Mutational analysis of a minibinder against a GIY-YIG nuclease family protein

The target is a GIY-YIG nuclease family protein from Fulvivirga sedimenti.

Target sequence: MTGFFHVYILKCYDGIYYVGRTNDLYRRIKKHNNGEVEYTQSRRPVRMIYYCSFENQFLAIQFEKYLKSGSGRAFMKRHLI

Starting binder sequence: MLDRLKAALRAQLASDDNGEGIYYIRMRDEEDPGGEPYVSITVTFKPTLDGVRRSKAAGVKLSEIDAMSEAAVDELARRLARYFLS

Backbone model:
């Protein structure tokens, strides 16, 4: 979606979840699977299982922060994955 | 007016979605880094055939809601529902 910001969740090959943010989901997921992101390089292949779209970048940043927090991880497990 | 917006939006989404595509609605009172309060709204949809779960989100400043008439709040709820379900 052009003009949107996305917060996404990947499921890594080893079962670990990764939270990220991008304005281009396709390019970012390709970058992960090409080994260009250090955290996920050794956990490839990765698969996107969730994303949330925002028209406002600030809101996307806040949601990313939330999902990386303790309460956000609990919410993620209950509703998003 | 905030309670009116929340209630009107939930009602409009329930009516327009007919219970078929929405899995969860989250509304949360928040502050930006400048301290301005806003309501964060996230609608999460049921997964489609590709298995990817999706949400769409919006934010509305409380100062804007507090300045609105009841009719304006109801119209905002309808506009937000169209945004989420588009």
């Amino acid at each position: 979606m052009t003009g949107f910001f996305h917060v996404y969740i990947l499921k890594c090959y080893d079962g670990i979840y990764y939270v990220g943010r991008t304005n281009d989901l396709y390019r970012r997921i390709k970058k992960h699977n090409n080994g260009e992101v250090e955290y996920t390089q050794s956990r490839r292949p990765v698969r996107m299982i969730y994303y949330c779209s925002f028209e406002n970048q600030f809101l996307a940043i806040q949601f990313e922060k939330y999902l990386k927090s303790g309460s956000g991880r609990a919410f993620m497990k209950r509703h998003l994955i | 007016m905030l309670d009116r917006l929340k209630a009107a939006l939930r009602a409009q989404l329930a009516s327009d979605d007919n219970g078929e595509g929405i899995y969860y609605i989250r509304m949360r009172d928040e502050e930006d880094p400048g301290g301005e309060p806003y309501v964060s709204i996230t609608v999460t949809f049921k997964p489609t055939l590709d298995g990817v779960r999706r949400s769409k989100a919006a934010g509305v400043k409380l100062s804007e809601i507090d300045a609105m008439s009841e009719a304006a709040v109801d119209e905002l709820a309808r506009r937000l529902a169209r945004y989420f379900l588009s």

All structures and outcomes described here are computed predictions, and no binding has been measured.

1. The first round mutates the binder with R26→L, and predicted binding is improved. In the first strand, R26 hydrogen-bonds to target Y66 and lies against Y66 and F75. Leucine gives up the hydrogen bond but touches both rings, suggesting that this aromatic patch suits a compact nonpolar side chain better than a charged one. Elsewhere, binder T42 meets target F63, while binder K56 and Y83 leave target F4. This design becomes the reference, the running best from which each new variant is made and against which it is judged.

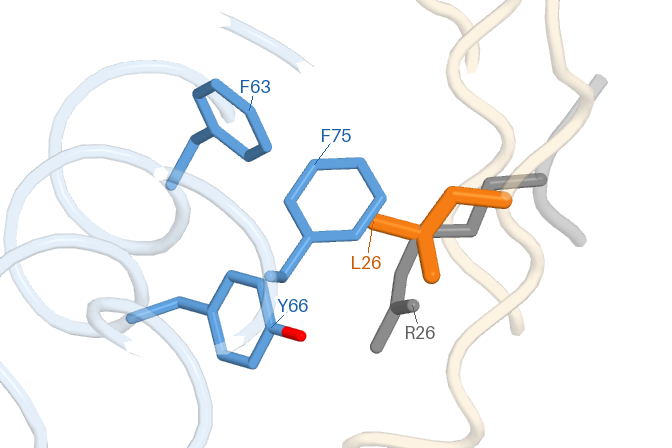
Binder R26→L beside target F63, Y66 and F75, with the old side chain in gray, the new one in orange and target residues in blue. Each close-up shows one of several predicted models, with close polar atoms joined by dashes; the text goes by what most predictions agree on, which may be fewer bonds.

2. Combining Y24→I, R53→L and A57→R ranks far worse. In the reference, binder Y24 rests against target F75 and H79, while binder R53 and A57 pair through their backbones with the target strand at I49, Y51 and S53. The variant cannot be placed reliably on the target, so the loss cannot be traced to any one contact.

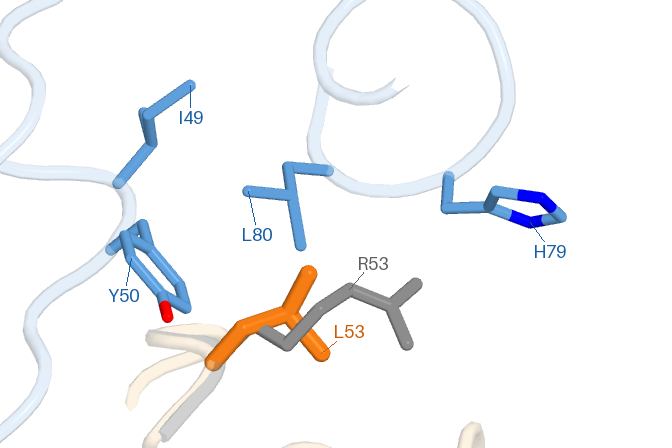
The site of binder R53→L, with target I49, Y50, H79 and L80.

3. With P33→E, predicted binding is essentially unchanged. Proline and glutamate both touch target F58 from a binder loop, so this contact does not appear to need the proline ring. The reference keeps P33.

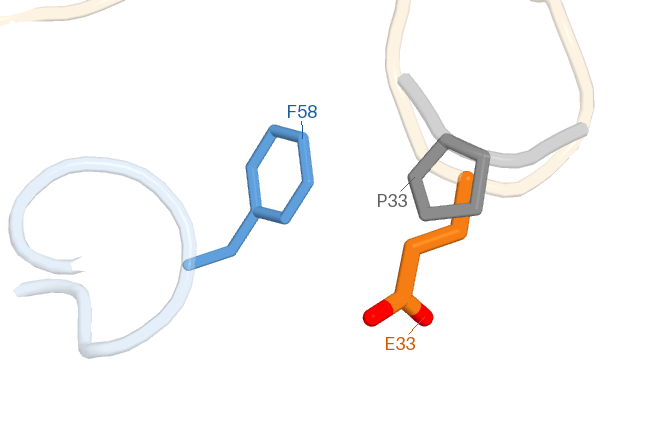
Binder P33→E next to target F58.

4. The set K56→I, A58→S and Y83→I is computed to be unfavorable and is dropped. Before and after mutation, binder position 56 only grazes target C52 and S53, and position 58 only grazes target L59. In the binder's third helix, I83 loses the tyrosine's faint contact with target E55. These small differences do not readily explain the result.

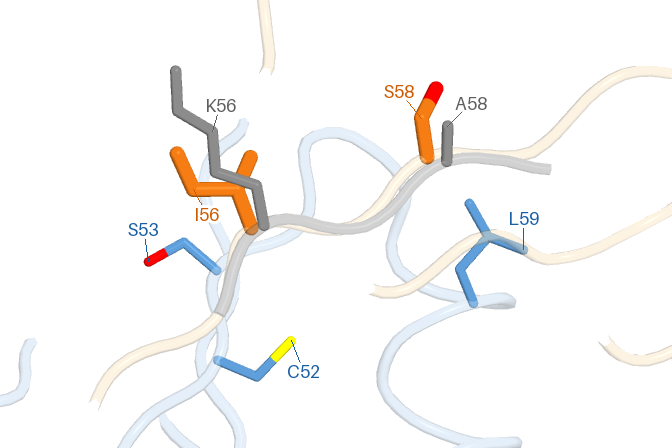
Binder K56→I and A58→S, with target C52, S53 and L59.

5. The variant carrying Y24→N, D32→R and T44→G comes out far behind in the prediction. Binder N24 no longer reaches target F75 and H79, and G44 loses a light touch on target Y50 and L80, whereas R32 still meets target F58. Binder Y23 and R28 also disengage, despite gains at V52 and K56. Removal of the Y24 ring is a plausible cause, although glycine may also destabilize the second strand.

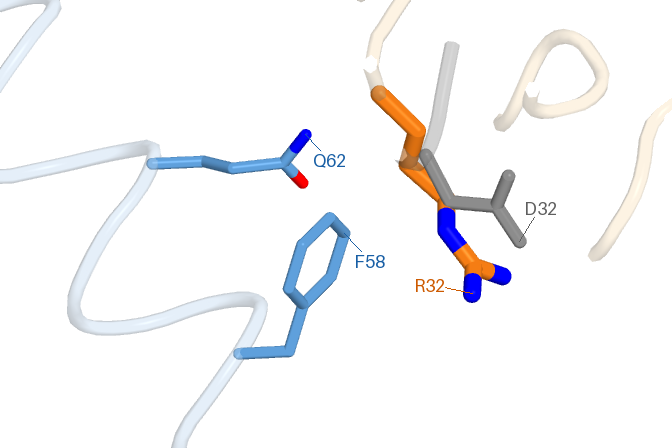
Binder D32→R near target F58 and Q62.

6. For T42→N, V52→I and A58→S, the predicted effect is positive, and all three enter the reference. In the loop before the third strand, binder I52 keeps the valine's contact with target Y51 and extends to M48. Binder N42 still lies against target F63, and S58 remains marginal at target L59. The added nonpolar contact is the most visible explanation, but this round does not isolate it.

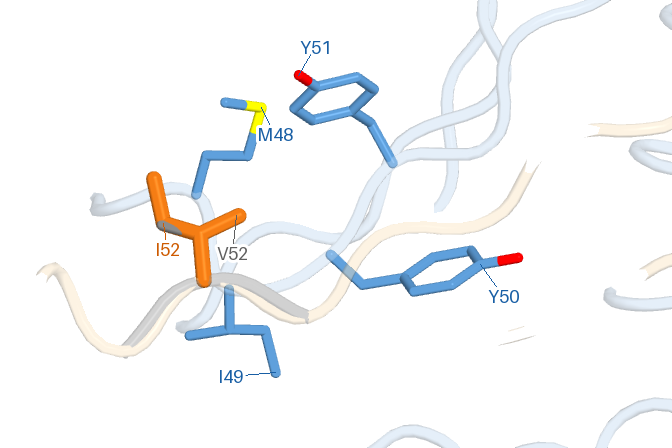
Binder V52→I alongside target M48, I49, Y50 and Y51.

7. Together, E20→Q, P33→E and K61→L rank about level with the reference and are not retained. Binder positions 20 and 61 make no persistent target contact in either form, and E33 touches target F58 more lightly than proline does. A neutral result fits mutations at or beyond the edge of the interface.

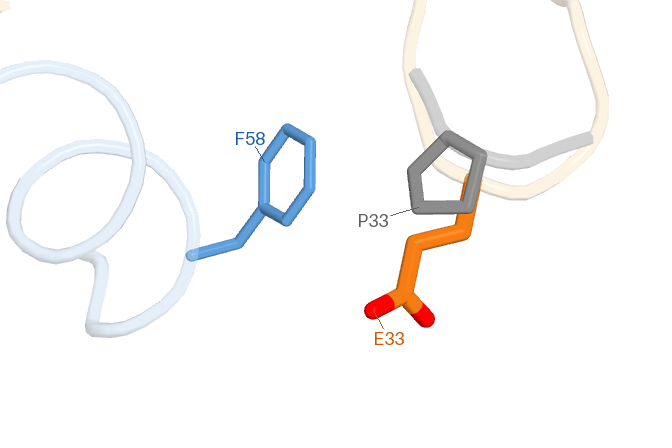
Binder loop mutation P33→E and target F58.

8. Under T44→R, K56→F and A57→R, predicted binding is sharply reduced. Binder T44 and K56 are peripheral in the reference, but A57 sits against target F54 and shares a backbone hydrogen bond with target S53. No dependable bound arrangement emerges for the variant. It has A57→R in common with round 2, which casts suspicion on that mutation.

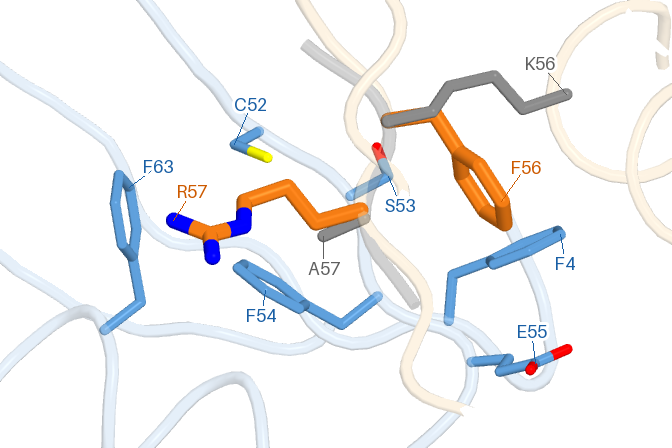
Binder A57→R and K56→F, with target F4, C52, S53, F54, E55 and F63.

9. On its own, A57→R is computed to be strongly unfavorable. Arginine preserves the alanine's contacts with target S53 and F54 and adds C52, while binder S58 gains a hydrogen bond to target E55. On the first strand, however, binder Y23 loses target H79 and binder Y24 loses target F75. The long, charged side chain probably fits only at the expense of the binder's seating elsewhere. This mutation could account for much of the loss in rounds 2 and 8, and A57 stays.

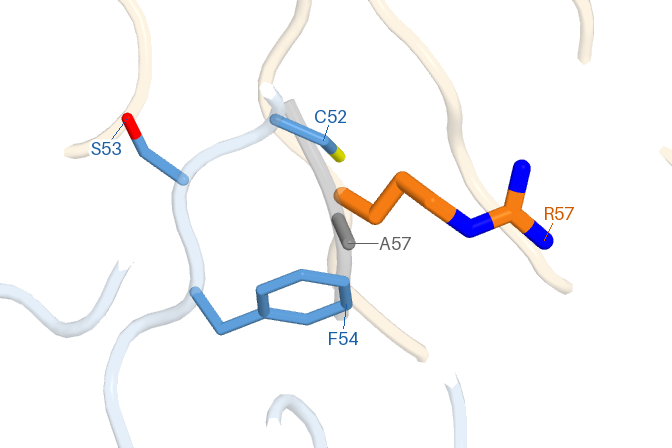
Binder A57→R beside target C52, S53 and F54.

10. Introducing E30→T, I52→W and R54→I has a large negative predicted effect. In the reference, binder E30 merely brushes target Q62, I52 covers target M48 and Y51, and R54 both touches and hydrogen-bonds to target Y51. The variant's placement is too uncertain to interpret. Tryptophan may be too bulky, and isoleucine cannot form the arginine's side-chain hydrogen bond, but their contributions remain unresolved.

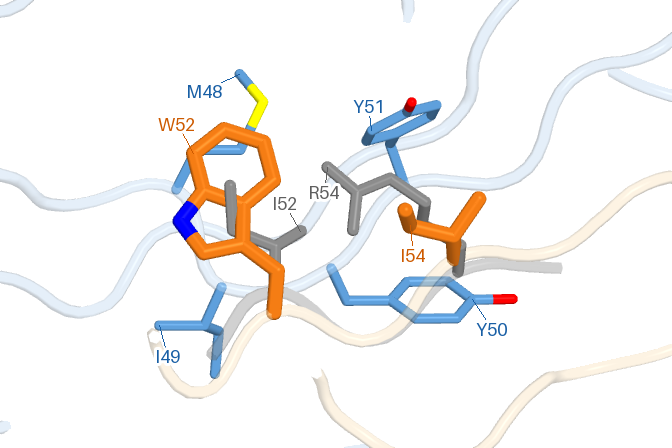
Binder I52→W and R54→I, with the target strand from M48 to Y51.

11. The combination T44→Y, R53→K and A57→T ranks much worse. Backbone pairing survives, and binder Y44 reaches target L80, but K53 bonds to the backbone of target I81 where arginine bonded to that of H79. Binder Y23 loses target H79, and binder N42 loses target F63. As in round 9, the loss at Y23 accompanies a new bond from binder S58 to target E55, hinting that even threonine is too large at position 57, although the other mutations may contribute.

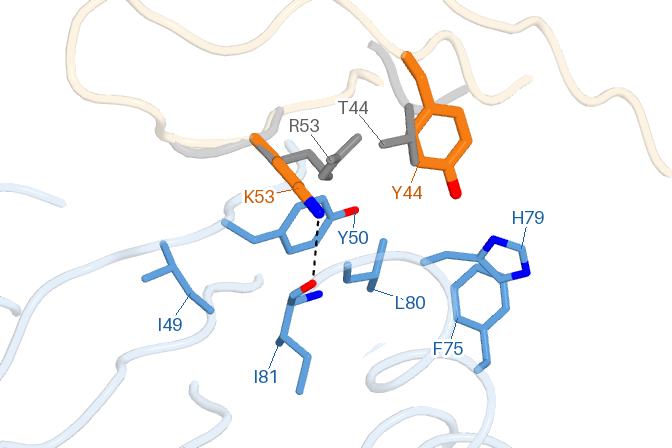
Binder R53→K and T44→Y among target I49, Y50, F75, H79, L80 and I81.

12. The single mutation T44→L is computed to be about neutral. From the second strand, leucine settles against target F75 and L80, where threonine only skims Y50 and L80. Binder N42 meanwhile parts from target F63, so the gain and loss may cancel. The reference keeps T44.

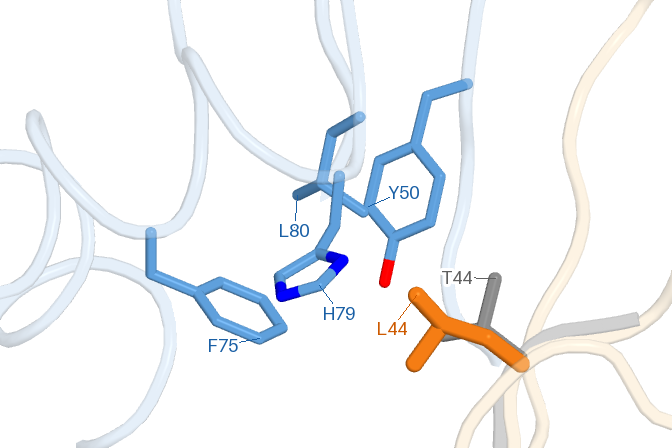
Binder T44→L with target Y50, F75, H79 and L80.

13. With R28→G, D32→Y and Y38→F, the design falls far behind in the prediction. Glycine removes the contact of binder R28 with target Y66. Binder Y32 maintains contact with target F58, while F38 loses that ring and keeps only target L59. The hydrogen bond from binder Y23 to target H79 also disappears. Reduced coverage of the target's aromatic residues and a more flexible first strand are both plausible causes.

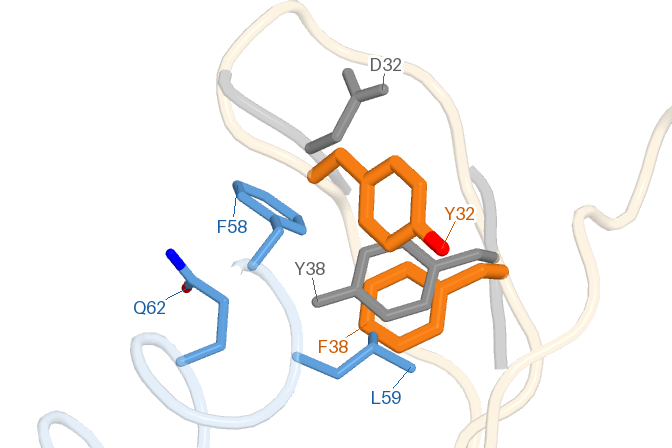
Binder Y38→F and D32→Y near target F58, L59 and Q62.

14. Predicted binding is reduced by I52→V, K56→T and Y83→F.

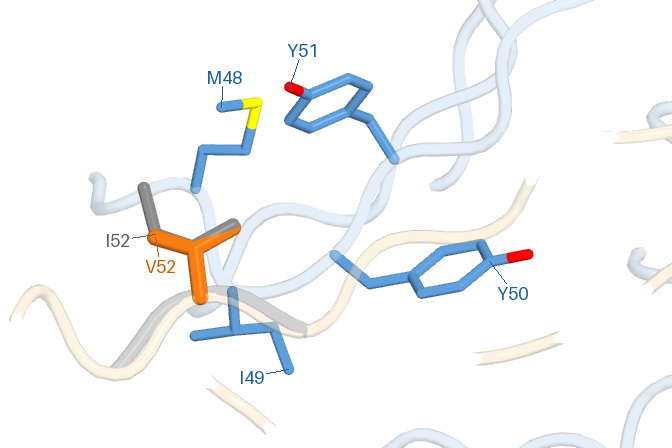
Binder I52→V opposite target M48, I49, Y50 and Y51.

15. The mutation R82→E leaves the ranking about where it was and is not carried forward. Neither side chain engages the target consistently from the binder's third helix, which probably explains why reversing the charge matters so little. The discarded round 14 variant, by contrast, alters the interface itself: binder V52 loses target M48, and binder R53 loses its bond to the backbone of target H79, although binder L26 gains contact with target Y66. There, T56 still grazes target C52 and S53 and F83 still meets target E55, which supports a preference for I52 without proving it.

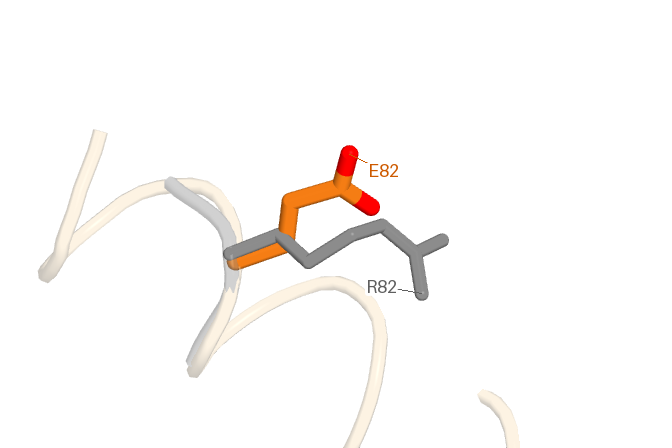
Binder R82→E, with no target residue near enough to be drawn.

16. The set Y23→E, P33→E and F84→H comes out ahead in the prediction and becomes the reference. Binder E23 gives up the tyrosine's hydrogen bond to target H79 and now only brushes it. Binder E33 stays against target F58, and position 84 remains without a lasting contact. Elsewhere, binder R53 shifts its hydrogen bond from the backbone of target H79 to that of L80, and binder K56 meets target F4. Since P33→E is neutral in round 3, the gain more likely involves the other mutations, but the contacts do not settle its origin. The Y23 contact lost in several earlier rounds is evidently dispensable here.

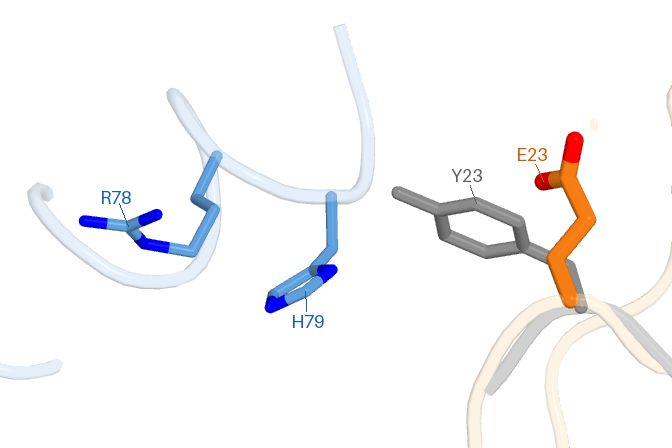
Binder Y23→E near target R78 and H79.

17. For Y24→W, R54→F and S55→V, the predicted effect is strongly negative, and the binder shifts on the target. Binder V55 lacks the serine's hydrogen bond to target Y50 and loses backbone pairing with Y51, keeping it with S53. Binder F54 lies against target M1 and F4 instead of Y51, while W24 touches target F63, F75 and L80 but leaves H79. Binder D32 and Y38 lose their contacts in the target's F58 and L59 patch. The larger rings and the missing hydroxyl may all help displace the binder.

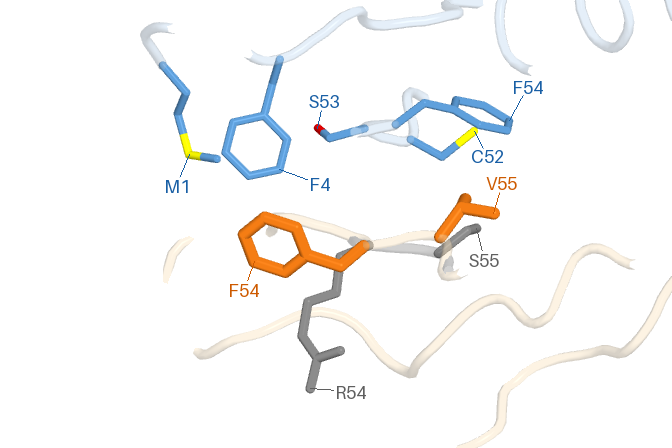
Binder S55→V and R54→F with target M1, F4, C52, S53 and F54, the old binder being superimposed on the new pose.

The best design is that of round 16, which ranks far better than the start and has a confidently predicted interface. It carries Y23→E, R26→L, P33→E, T42→N, V52→I, A58→S and F84→H.

Final binder sequence: MLDRLKAALRAQLASDDNGEGIEYILMRDEEDEGGEPYVSINVTFKPTLDGIRRSKASGVKLSEIDAMSEAAVDELARRLARYHLS

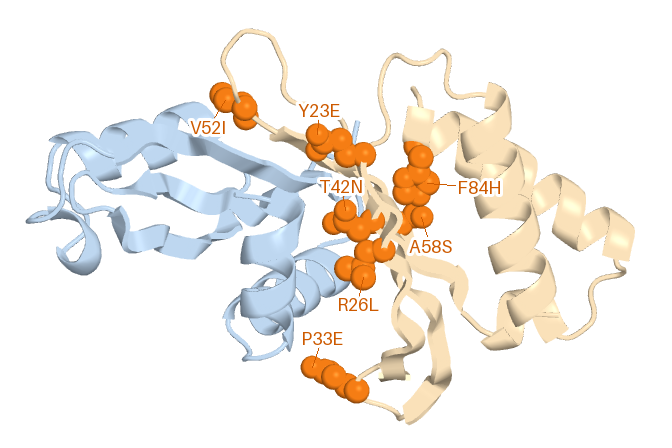
The final complex, with the target in pale blue, the binder in pale orange and side chains that differ from the start as orange spheres.

The predictions favor a binder that pairs with the target strand from I49 to S53 through the backbones of R53, S55 and A57. The clearest side-chain preference here is for small alanine over arginine at position 57. Grouped mutations also suggest keeping isoleucine at 52 against target M48 and Y51, arginine at 53 reaching target Y50 and L80, arginine at 54 over target Y51, and serine at 55 for its hydrogen bond to target Y50.

On the target's helices, the predictions favor covering the aromatic rings. Leucine is preferred to arginine at binder position 26, beside target F75. With less certainty, they favor keeping binder Y24 against target F75 and H79, R28 against target Y66, and Y38 against target F58 and L59. Binder positions 33 and 82 tolerate glutamate, and 44 tolerates leucine. The changes to avoid are added bulk at 57 and, on the evidence of combined mutations only, large rings at 52 or 54, replacement of Y24, and glycine in the strands facing the target.